# Reviewing a minibinder interface on the HigB toxin

A phenylalanine on a β-strand, with an isoleucine, a tyrosine and several basic residues nearby, marked the binding site on HigB, the mRNA interferase toxin of the gammaproteobacterial HigB-HigA toxin-antitoxin system.

Target sequence: MHVIAKEAFERAIRQFPHDKTALLATYRALKESEYPTPETLKQTFASLDNFRFRHKWWVINIGGNNLRLIAYINFVNKRVFVKHIVTHTEYDKLNAYYRRHAQ

Starting 90-residue minibinder: SREQFMENMRDYADFFLEDDPEFKRLFRELKDAVRRGDRRRQEELASQMVAIMRRNRGPDDDEEEIERESRALLRYLIRLAIRLARIEDQ

Computed backbone of the complex, before any changes:
Amino acid sequence: MHVIAKEAFERAIRQFPHDKTALLATYRALKESEYPTPETLKQTFASLDNFRFRHKWWVINIGGNNLRLIAYINFVNKRVFVKHIVTHTEYDKLNAYYRRHAQ
Amino acid sequence: SREQFMENMRDYADFFLEDDPEFKRLFRELKDAVRRGDRRRQEELASQMVAIMRRNRGPDDDEEEIERESRALLRYLIRLAIRLARIEDQ
Repeated sequence: MHVIAKEAFERAIRQFPHDKTALLATYRALKESEYPTPETLKQTFASLDNFRFRHKWWVINIGGNNLRLIAYINFVNKRVFVKHIVTHTEYDKLNAYYRRHAQ
Repeated sequence: SREQFMENMRDYADFFLEDDPEFKRLFRELKDAVRRGDRRRQEELASQMVAIMRRNRGPDDDEEEIERESRALLRYLIRLAIRLARIEDQ
């Protein structure tokens, strides 16, 4: 799929150097394959779940429970828009924020 | 299809409106130009916003389709600015 943008992963690697291998593997898996449906993406990323406060937003774990990727994904257009790559603790804060500002 | 292309371009616009400081600044200026009725400035600003979106295109994007639909995308951004400026001014 087309990942918008690779720079989000590059910033995450600088911010979380201990998770570099997991971040690169996630980017590569998203970039180098096409996933026609959420079901096909979940076969590669078992942690895939909806982000319930925003339409077409998804969450994937990176590095076990270390990091969370939040992205808007259009499976028809084969695009992944990276919104956040954050720690589990920061994810809980973002989750609360988006709940208050749910669409 | 044209509908799929336009949906994809709206997805890029929505993303950049939330996450790109330059795109946000241009959109604020576009809303101001709409409020003034400055149509030439509206086209200049919307064209700069389209250029940002084109620079971030993926390898799968059809450059010829982007060229053909640039006016439709420009008009979409201006219409969006009109709608949001009206909402904000209520």

All structures and binding changes here were computed from predicted interfaces, not measured.

The starting binder laid its first helix across the target's strands. Binder Asp11, Tyr12 and Phe15 gathered around target Phe81, while binder Glu7 paired with target Lys56, and binder Glu18 and Asp19 with target Lys83. A binder loop carrying Gly58, Asp60 and Asp61 also approached the target. Each mutant was made from the current lead, the best design up to that point.

## 1. Aspartate 11 to methionine

With aspartate 11 changed to methionine, predicted affinity fell far below that of the starting design. Asp11 had hydrogen-bonded to target Tyr72 and Asn74 and rested against Tyr72 and Phe81. Methionine offered no comparable polar group, which may explain why the mutant had no reliable placement.

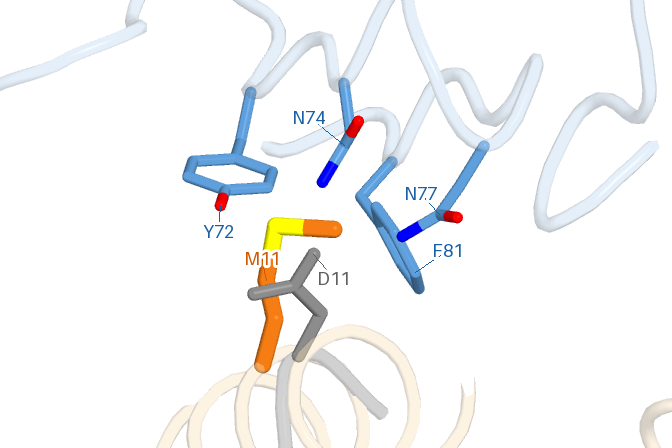
Aspartate 11 to methionine, overlaid on the earlier pose, with the old side chain gray, the new one orange, and target Tyr72, Asn74, Asn77 and Phe81 blue. Only one of the repeated predictions is pictured each time, with dashes for its possible hydrogen bonds; the text counts only contacts that most of the models share.

## 2. Tyrosine 12 to tryptophan

Modelling tyrosine 12 to tryptophan suggested much poorer binding. Tyr12 had lain against target Ile4 and Phe81 and hydrogen-bonded to Arg79. No dependable complex emerged with tryptophan, whose larger ring, lacking the hydroxyl, probably fitted this spot badly.

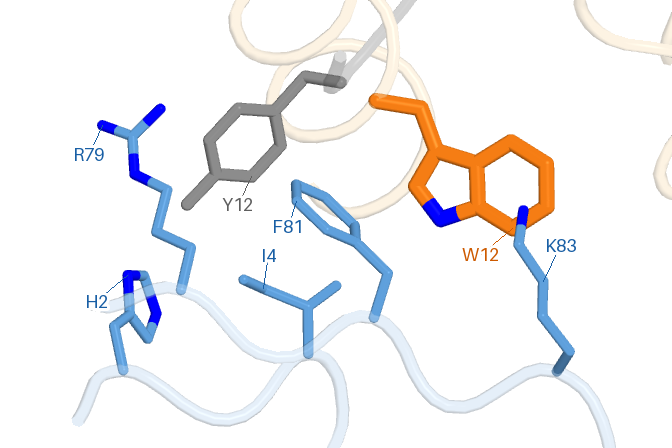
Tyrosine 12 to tryptophan, beside target Ile4, Arg79 and Phe81.

## 3. Glutamate 7 to lysine

Against the current lead, the glutamate 7 to lysine mutant ranked far lower for predicted binding. Binder Glu7 had formed a salt bridge with target Lys56. Reversing the charge presumably turned attraction into repulsion, although the mutant's position was too uncertain to confirm this.

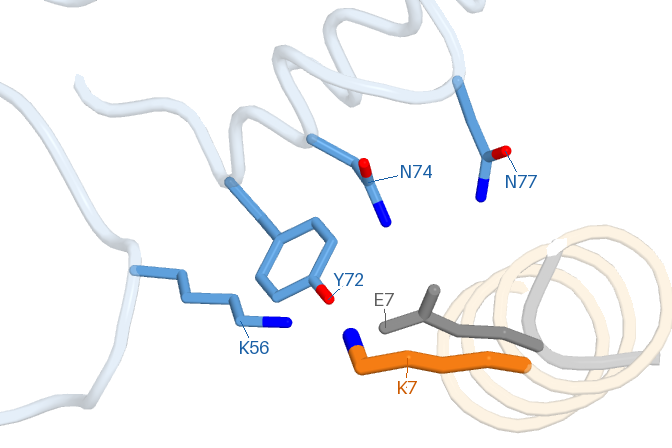
Glutamate 7 to lysine, overlaid on the earlier pose, near target Lys56 and Asn74.

## 4. Aspartate 11 to asparagine

The aspartate 11 to asparagine mutant was predicted to be a much weaker binder than the current lead, and it found no settled orientation. Asparagine kept roughly the same shape but lost the charge and swapped an acceptor oxygen for a donor group. The hydrogen bonds to target Tyr72 and Asn74 may therefore have depended on the carboxylate.

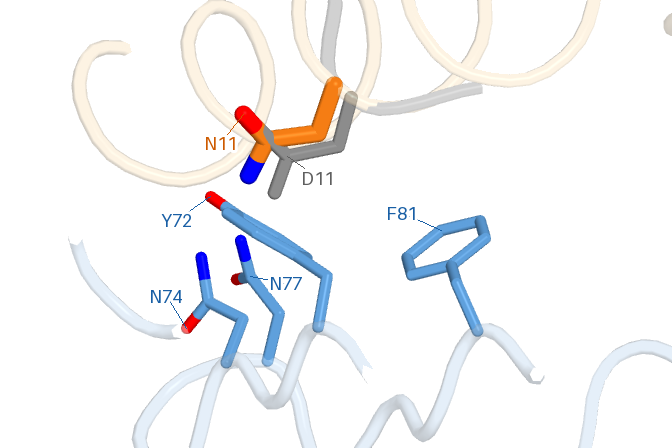
Aspartate 11 to asparagine, overlaid on the earlier pose, with target Tyr72, Asn74 and Phe81.

## 5. Phenylalanine 15 to proline

The phenylalanine 15 to proline edit sharply reduced computed affinity. Phe15 had touched target Ile4, Phe81 and Lys83, whereas the mutant could not be placed reliably. Proline removed the aromatic ring and, having no backbone amide hydrogen, may also have distorted the first helix.

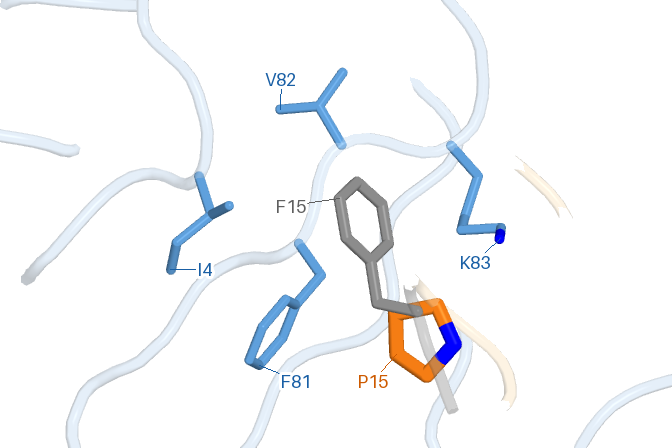
Phenylalanine 15 to proline, overlaid on the earlier pose, with target Ile4, Phe81 and Lys83.

## 6. Tyrosine 12 to threonine

With tyrosine 12 changed to threonine, predicted affinity dropped steeply, and the binding geometry became uncertain. A short, β-branched side chain probably could not reach across target Ile4, Phe81 and Arg79 as tyrosine had. Together with the tryptophan mutant, this pointed to a closely fitted position.

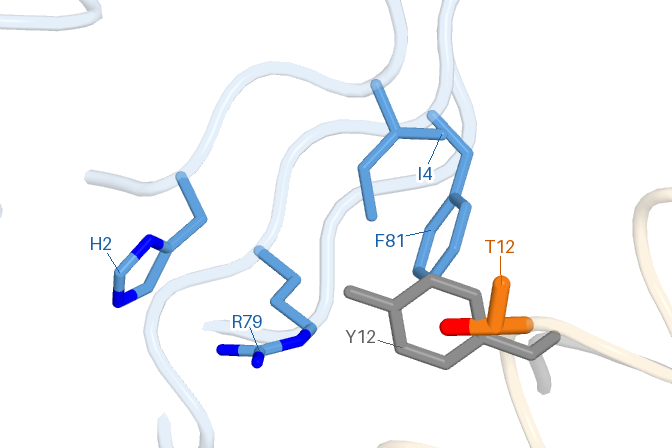
Tyrosine 12 to threonine, near target His2, Ile4, Arg79 and Phe81.

## 7. Aspartate 11 to glycine

Modelling aspartate 11 to glycine suggested far poorer binding, with no trustworthy arrangement of the chains. Glycine left no side chain to meet target Tyr72, Asn74 or Phe81, and its flexibility may have loosened the helix too.

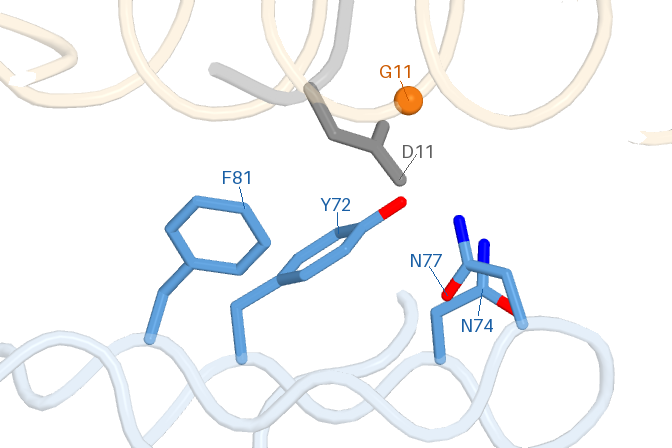
Aspartate 11 to glycine, facing target Tyr72, Asn74 and Phe81.

## 8. Glutamate 18 to aspartate

Compared with the current lead, the glutamate 18 to aspartate mutant ranked about equally for predicted binding. The shorter acid kept the salt bridge to target Lys83, perhaps because the flexible lysine could adjust. Binder Asp60 also gained a hydrogen bond to target His2, without evident benefit. The edit was not carried forward.

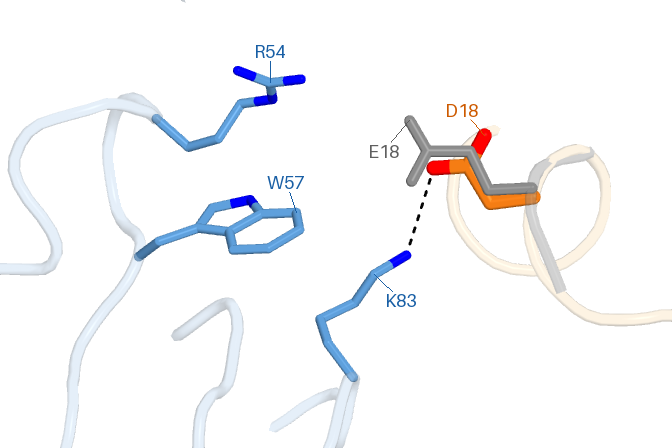
Glutamate 18 to aspartate, with target Arg54, Trp57 and Lys83.

## 9. Phenylalanine 15 to leucine

The phenylalanine 15 to leucine mutant was a far weaker binder in the predictions, and its contacts could not be assigned with confidence. Leucine is hydrophobic and suits helices, so those properties alone seemed unable to replace a flat ring against target Phe81 and Lys83.

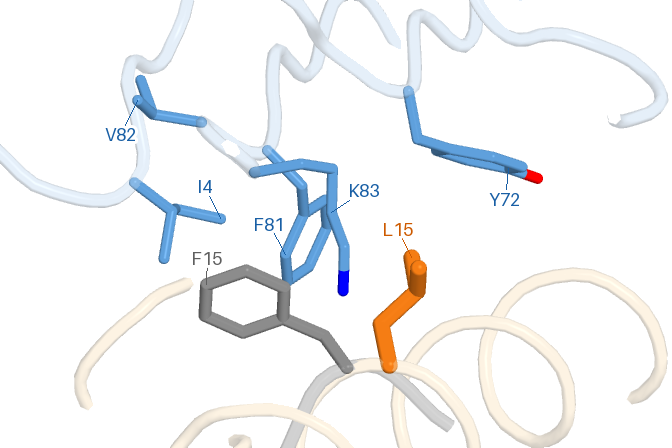
Phenylalanine 15 to leucine, among target Ile4, Tyr72, Phe81 and Lys83.

## 10. Phenylalanine 15 to valine

The phenylalanine 15 to valine edit greatly reduced predicted affinity and gave no well-defined complex. Valine, shorter than leucine and less suited to helices, probably left much of the ring's contact surface uncovered. The starting design remained the current lead.

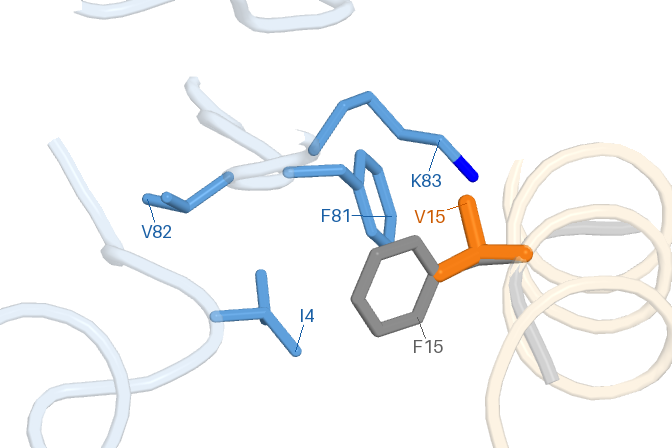
Phenylalanine 15 to valine, overlaid on the earlier pose, beside target Ile4, Phe81 and Lys83.

## 11. Phenylalanine 15 to histidine

With phenylalanine 15 changed to histidine, predicted affinity rose greatly, and this mutant became the current lead. His15 stayed against target Phe81 and Lys83, gave up Ile4 and added a hydrogen bond to Lys83. Binder Phe16 now covered target Ile4 and binder Asn56 met target Ala5, while binder Asn8 lost contact with target Asn77.

Histidine plausibly worked by keeping the flat aromatic ring that proline, leucine and valine lacked while adding a nitrogen able to accept a hydrogen bond.

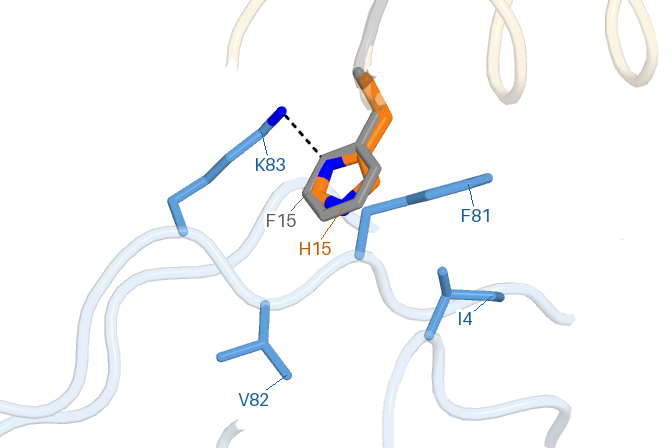
Phenylalanine 15 to histidine, with target Ile4, Phe81, Val82 and Lys83.

## 12. Aspartate 60 to glutamine

Modelling aspartate 60 to glutamine suggested much poorer binding. In the current lead, this loop aspartate had formed a salt bridge with target Lys31. Glutamine made no lasting contact and the binder shifted, so the charge may have helped tether the loop. Asp60 was retained.

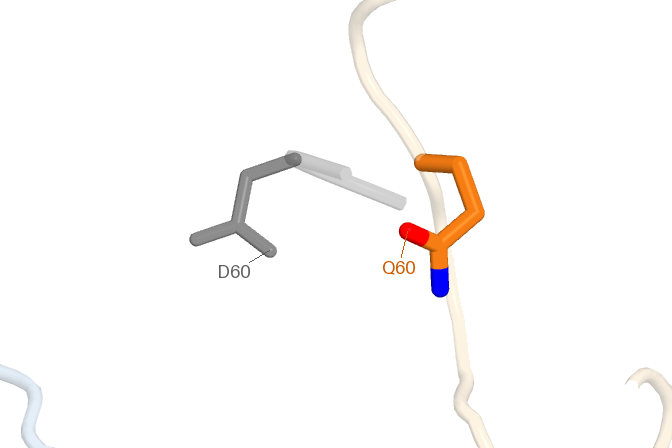
Aspartate 60 to glutamine, with the old binder overlaid on the new pose and no target residue near enough to draw.

## 13. Glycine 58 to aspartate

Set against the current lead, the glycine 58 to aspartate mutant ranked higher for predicted binding. Gly58, whose backbone had bonded to target His2 in the starting design, had no persistent contact by this stage. Asp58 lay against target Lys6 and Lys31, forming a salt bridge with Lys6 and a hydrogen bond with Tyr27.

Elsewhere, binder Asp61 gained a salt bridge to target Lys31 and binder Glu65 a hydrogen bond to target His2, while binder Tyr12 stopped packing against target Arg79. The added acid seemed to anchor the loop on a basic patch. The mutant, carrying His15 and Asp58, became the current lead.

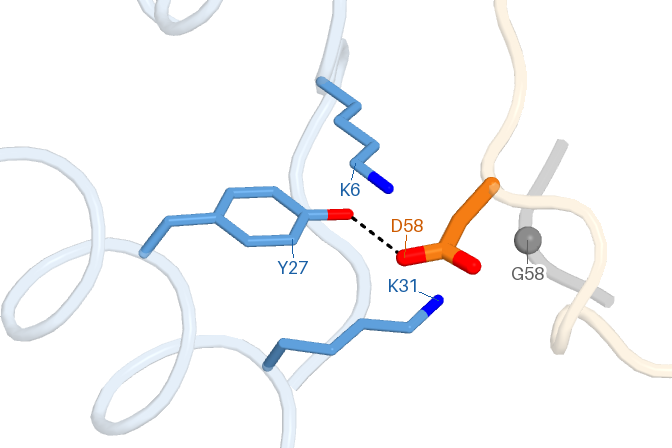
Glycine 58 to aspartate, with target Lys6, Tyr27 and Lys31.

## 14. Aspartate 11 to leucine

The aspartate 11 to leucine mutant was predicted to bind far more weakly than the current lead, and no convincing placement was found. Leucine branches like aspartate, but its side chain could not hydrogen-bond to target Tyr72 and Asn74. The gains at positions 15 and 58 apparently had not made Asp11 dispensable.

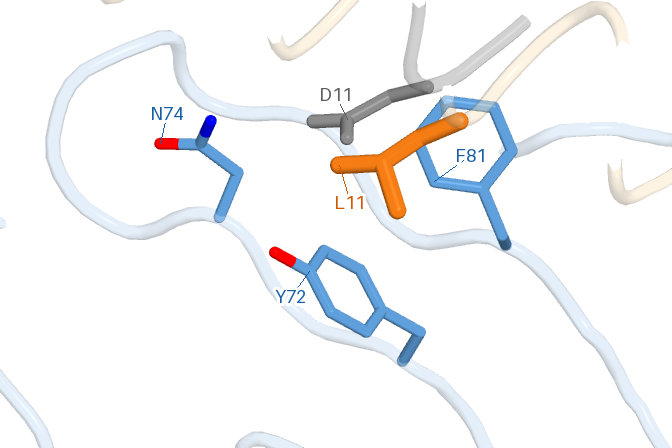
Aspartate 11 to leucine, beside target Tyr72, Asn74 and Phe81.

## 15. Aspartate 58 to leucine

The aspartate 58 to leucine edit strongly reduced computed affinity. Leucine still touched target Lys31 but lost the interactions with Lys6 and Tyr27, and a regained hydrogen bond from binder Tyr12 to target Arg79 did not compensate. Aspartate's advantage over glycine thus probably came from charge and hydrogen bonding more than bulk.

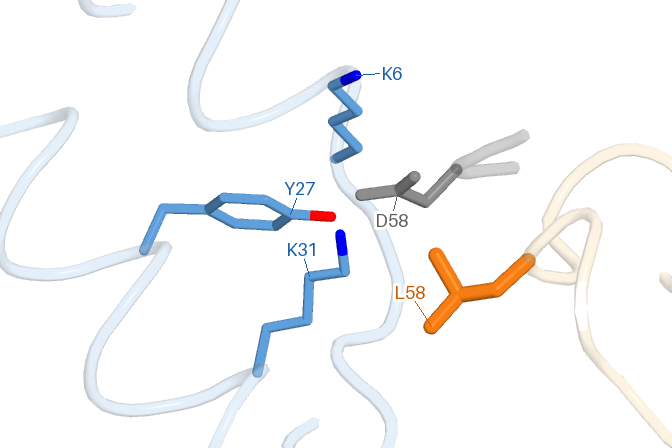
Aspartate 58 to leucine, near target Lys6, Tyr27 and Lys31.

## 16. Phenylalanine 16 to isoleucine

With phenylalanine 16 changed to isoleucine, predicted affinity fell far below that of the current lead. Phe16 had covered target Ile4, whereas isoleucine made no consistent contact. Binder His15 also lost its packing against target Lys83, and binder Glu65 its hydrogen bond to target His2. The ring may have helped seat the wider interface.

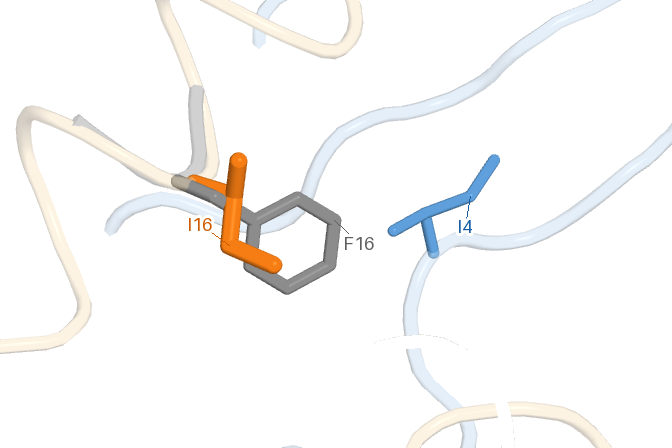
Phenylalanine 16 to isoleucine, with target Ile4.

## 17. Asparagine 56 to tyrosine

Modelling asparagine 56 to tyrosine suggested essentially unchanged binding. In the current lead Asn56 rested on target Glu7, and tyrosine extended that contact to Ala5. However, binder Asp19 lost its salt bridge to target Lys83, and binder Asp58 its packing and salt bridge with target Lys6. Gains and losses may have cancelled, though the contacts alone did not settle this. The edit was not kept.

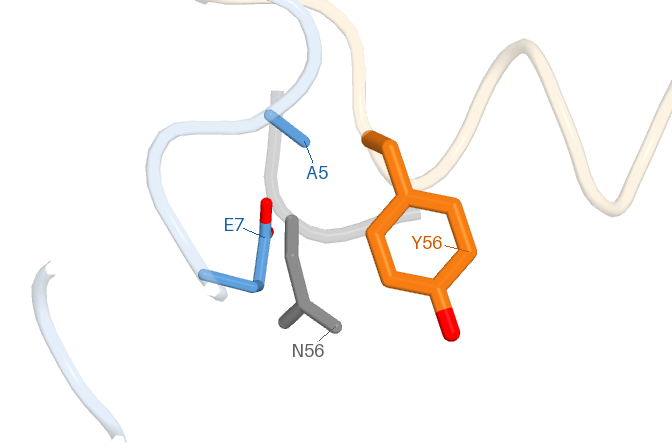
Asparagine 56 to tyrosine, beside target Ala5 and Glu7.

## The final design

The best design was mutant 13, which combined phenylalanine 15 to histidine with glycine 58 to aspartate. It ranked far above the start for predicted binding, and its interface was modelled with confidence.

Final sequence: SREQFMENMRDYADHFLEDDPEFKRLFRELKDAVRRGDRRRQEELASQMVAIMRRNRDPDDDEEEIERESRALLRYLIRLAIRLARIEDQ

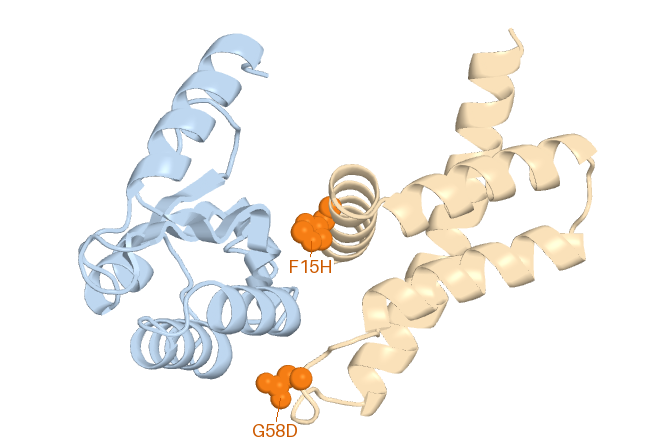
The final complex, with the target pale blue, the binder pale orange, and the changed side chains, His15 and Asp58, as orange spheres.

## What this target wants from a binder

The predictions favored a helix presenting aromatic rings to target Ile4 and Phe81. On the binder, that meant tyrosine at 12, phenylalanine at 16 and histidine at 15, where the ring also hydrogen-bonded to target Lys83. Beside them, position 11 called for aspartate facing target Tyr72 and Asn74, and even asparagine was a poor substitute.

Around this core, the predictions favored acids opposite the target's basic residues. Binder Glu7 met target Lys56, and binder Glu18 and Asp19 met target Lys83, with either acid acceptable at 18. In the loop, aspartates at 58 and 60 were preferred to the neutral replacements tried, near target Lys6 and Lys31. Binder Asp61 paired with target Lys31, and binder Glu65 and Glu69 with target Arg79, although no edit tested these. Binder position 56 tolerated tyrosine without gain.

The changes to avoid, by these predictions, were non-aromatic side chains at 12, 15 or 16, a larger ring at 12, a positive charge at 7, and loss of the carboxylate at 11, 58 or 60.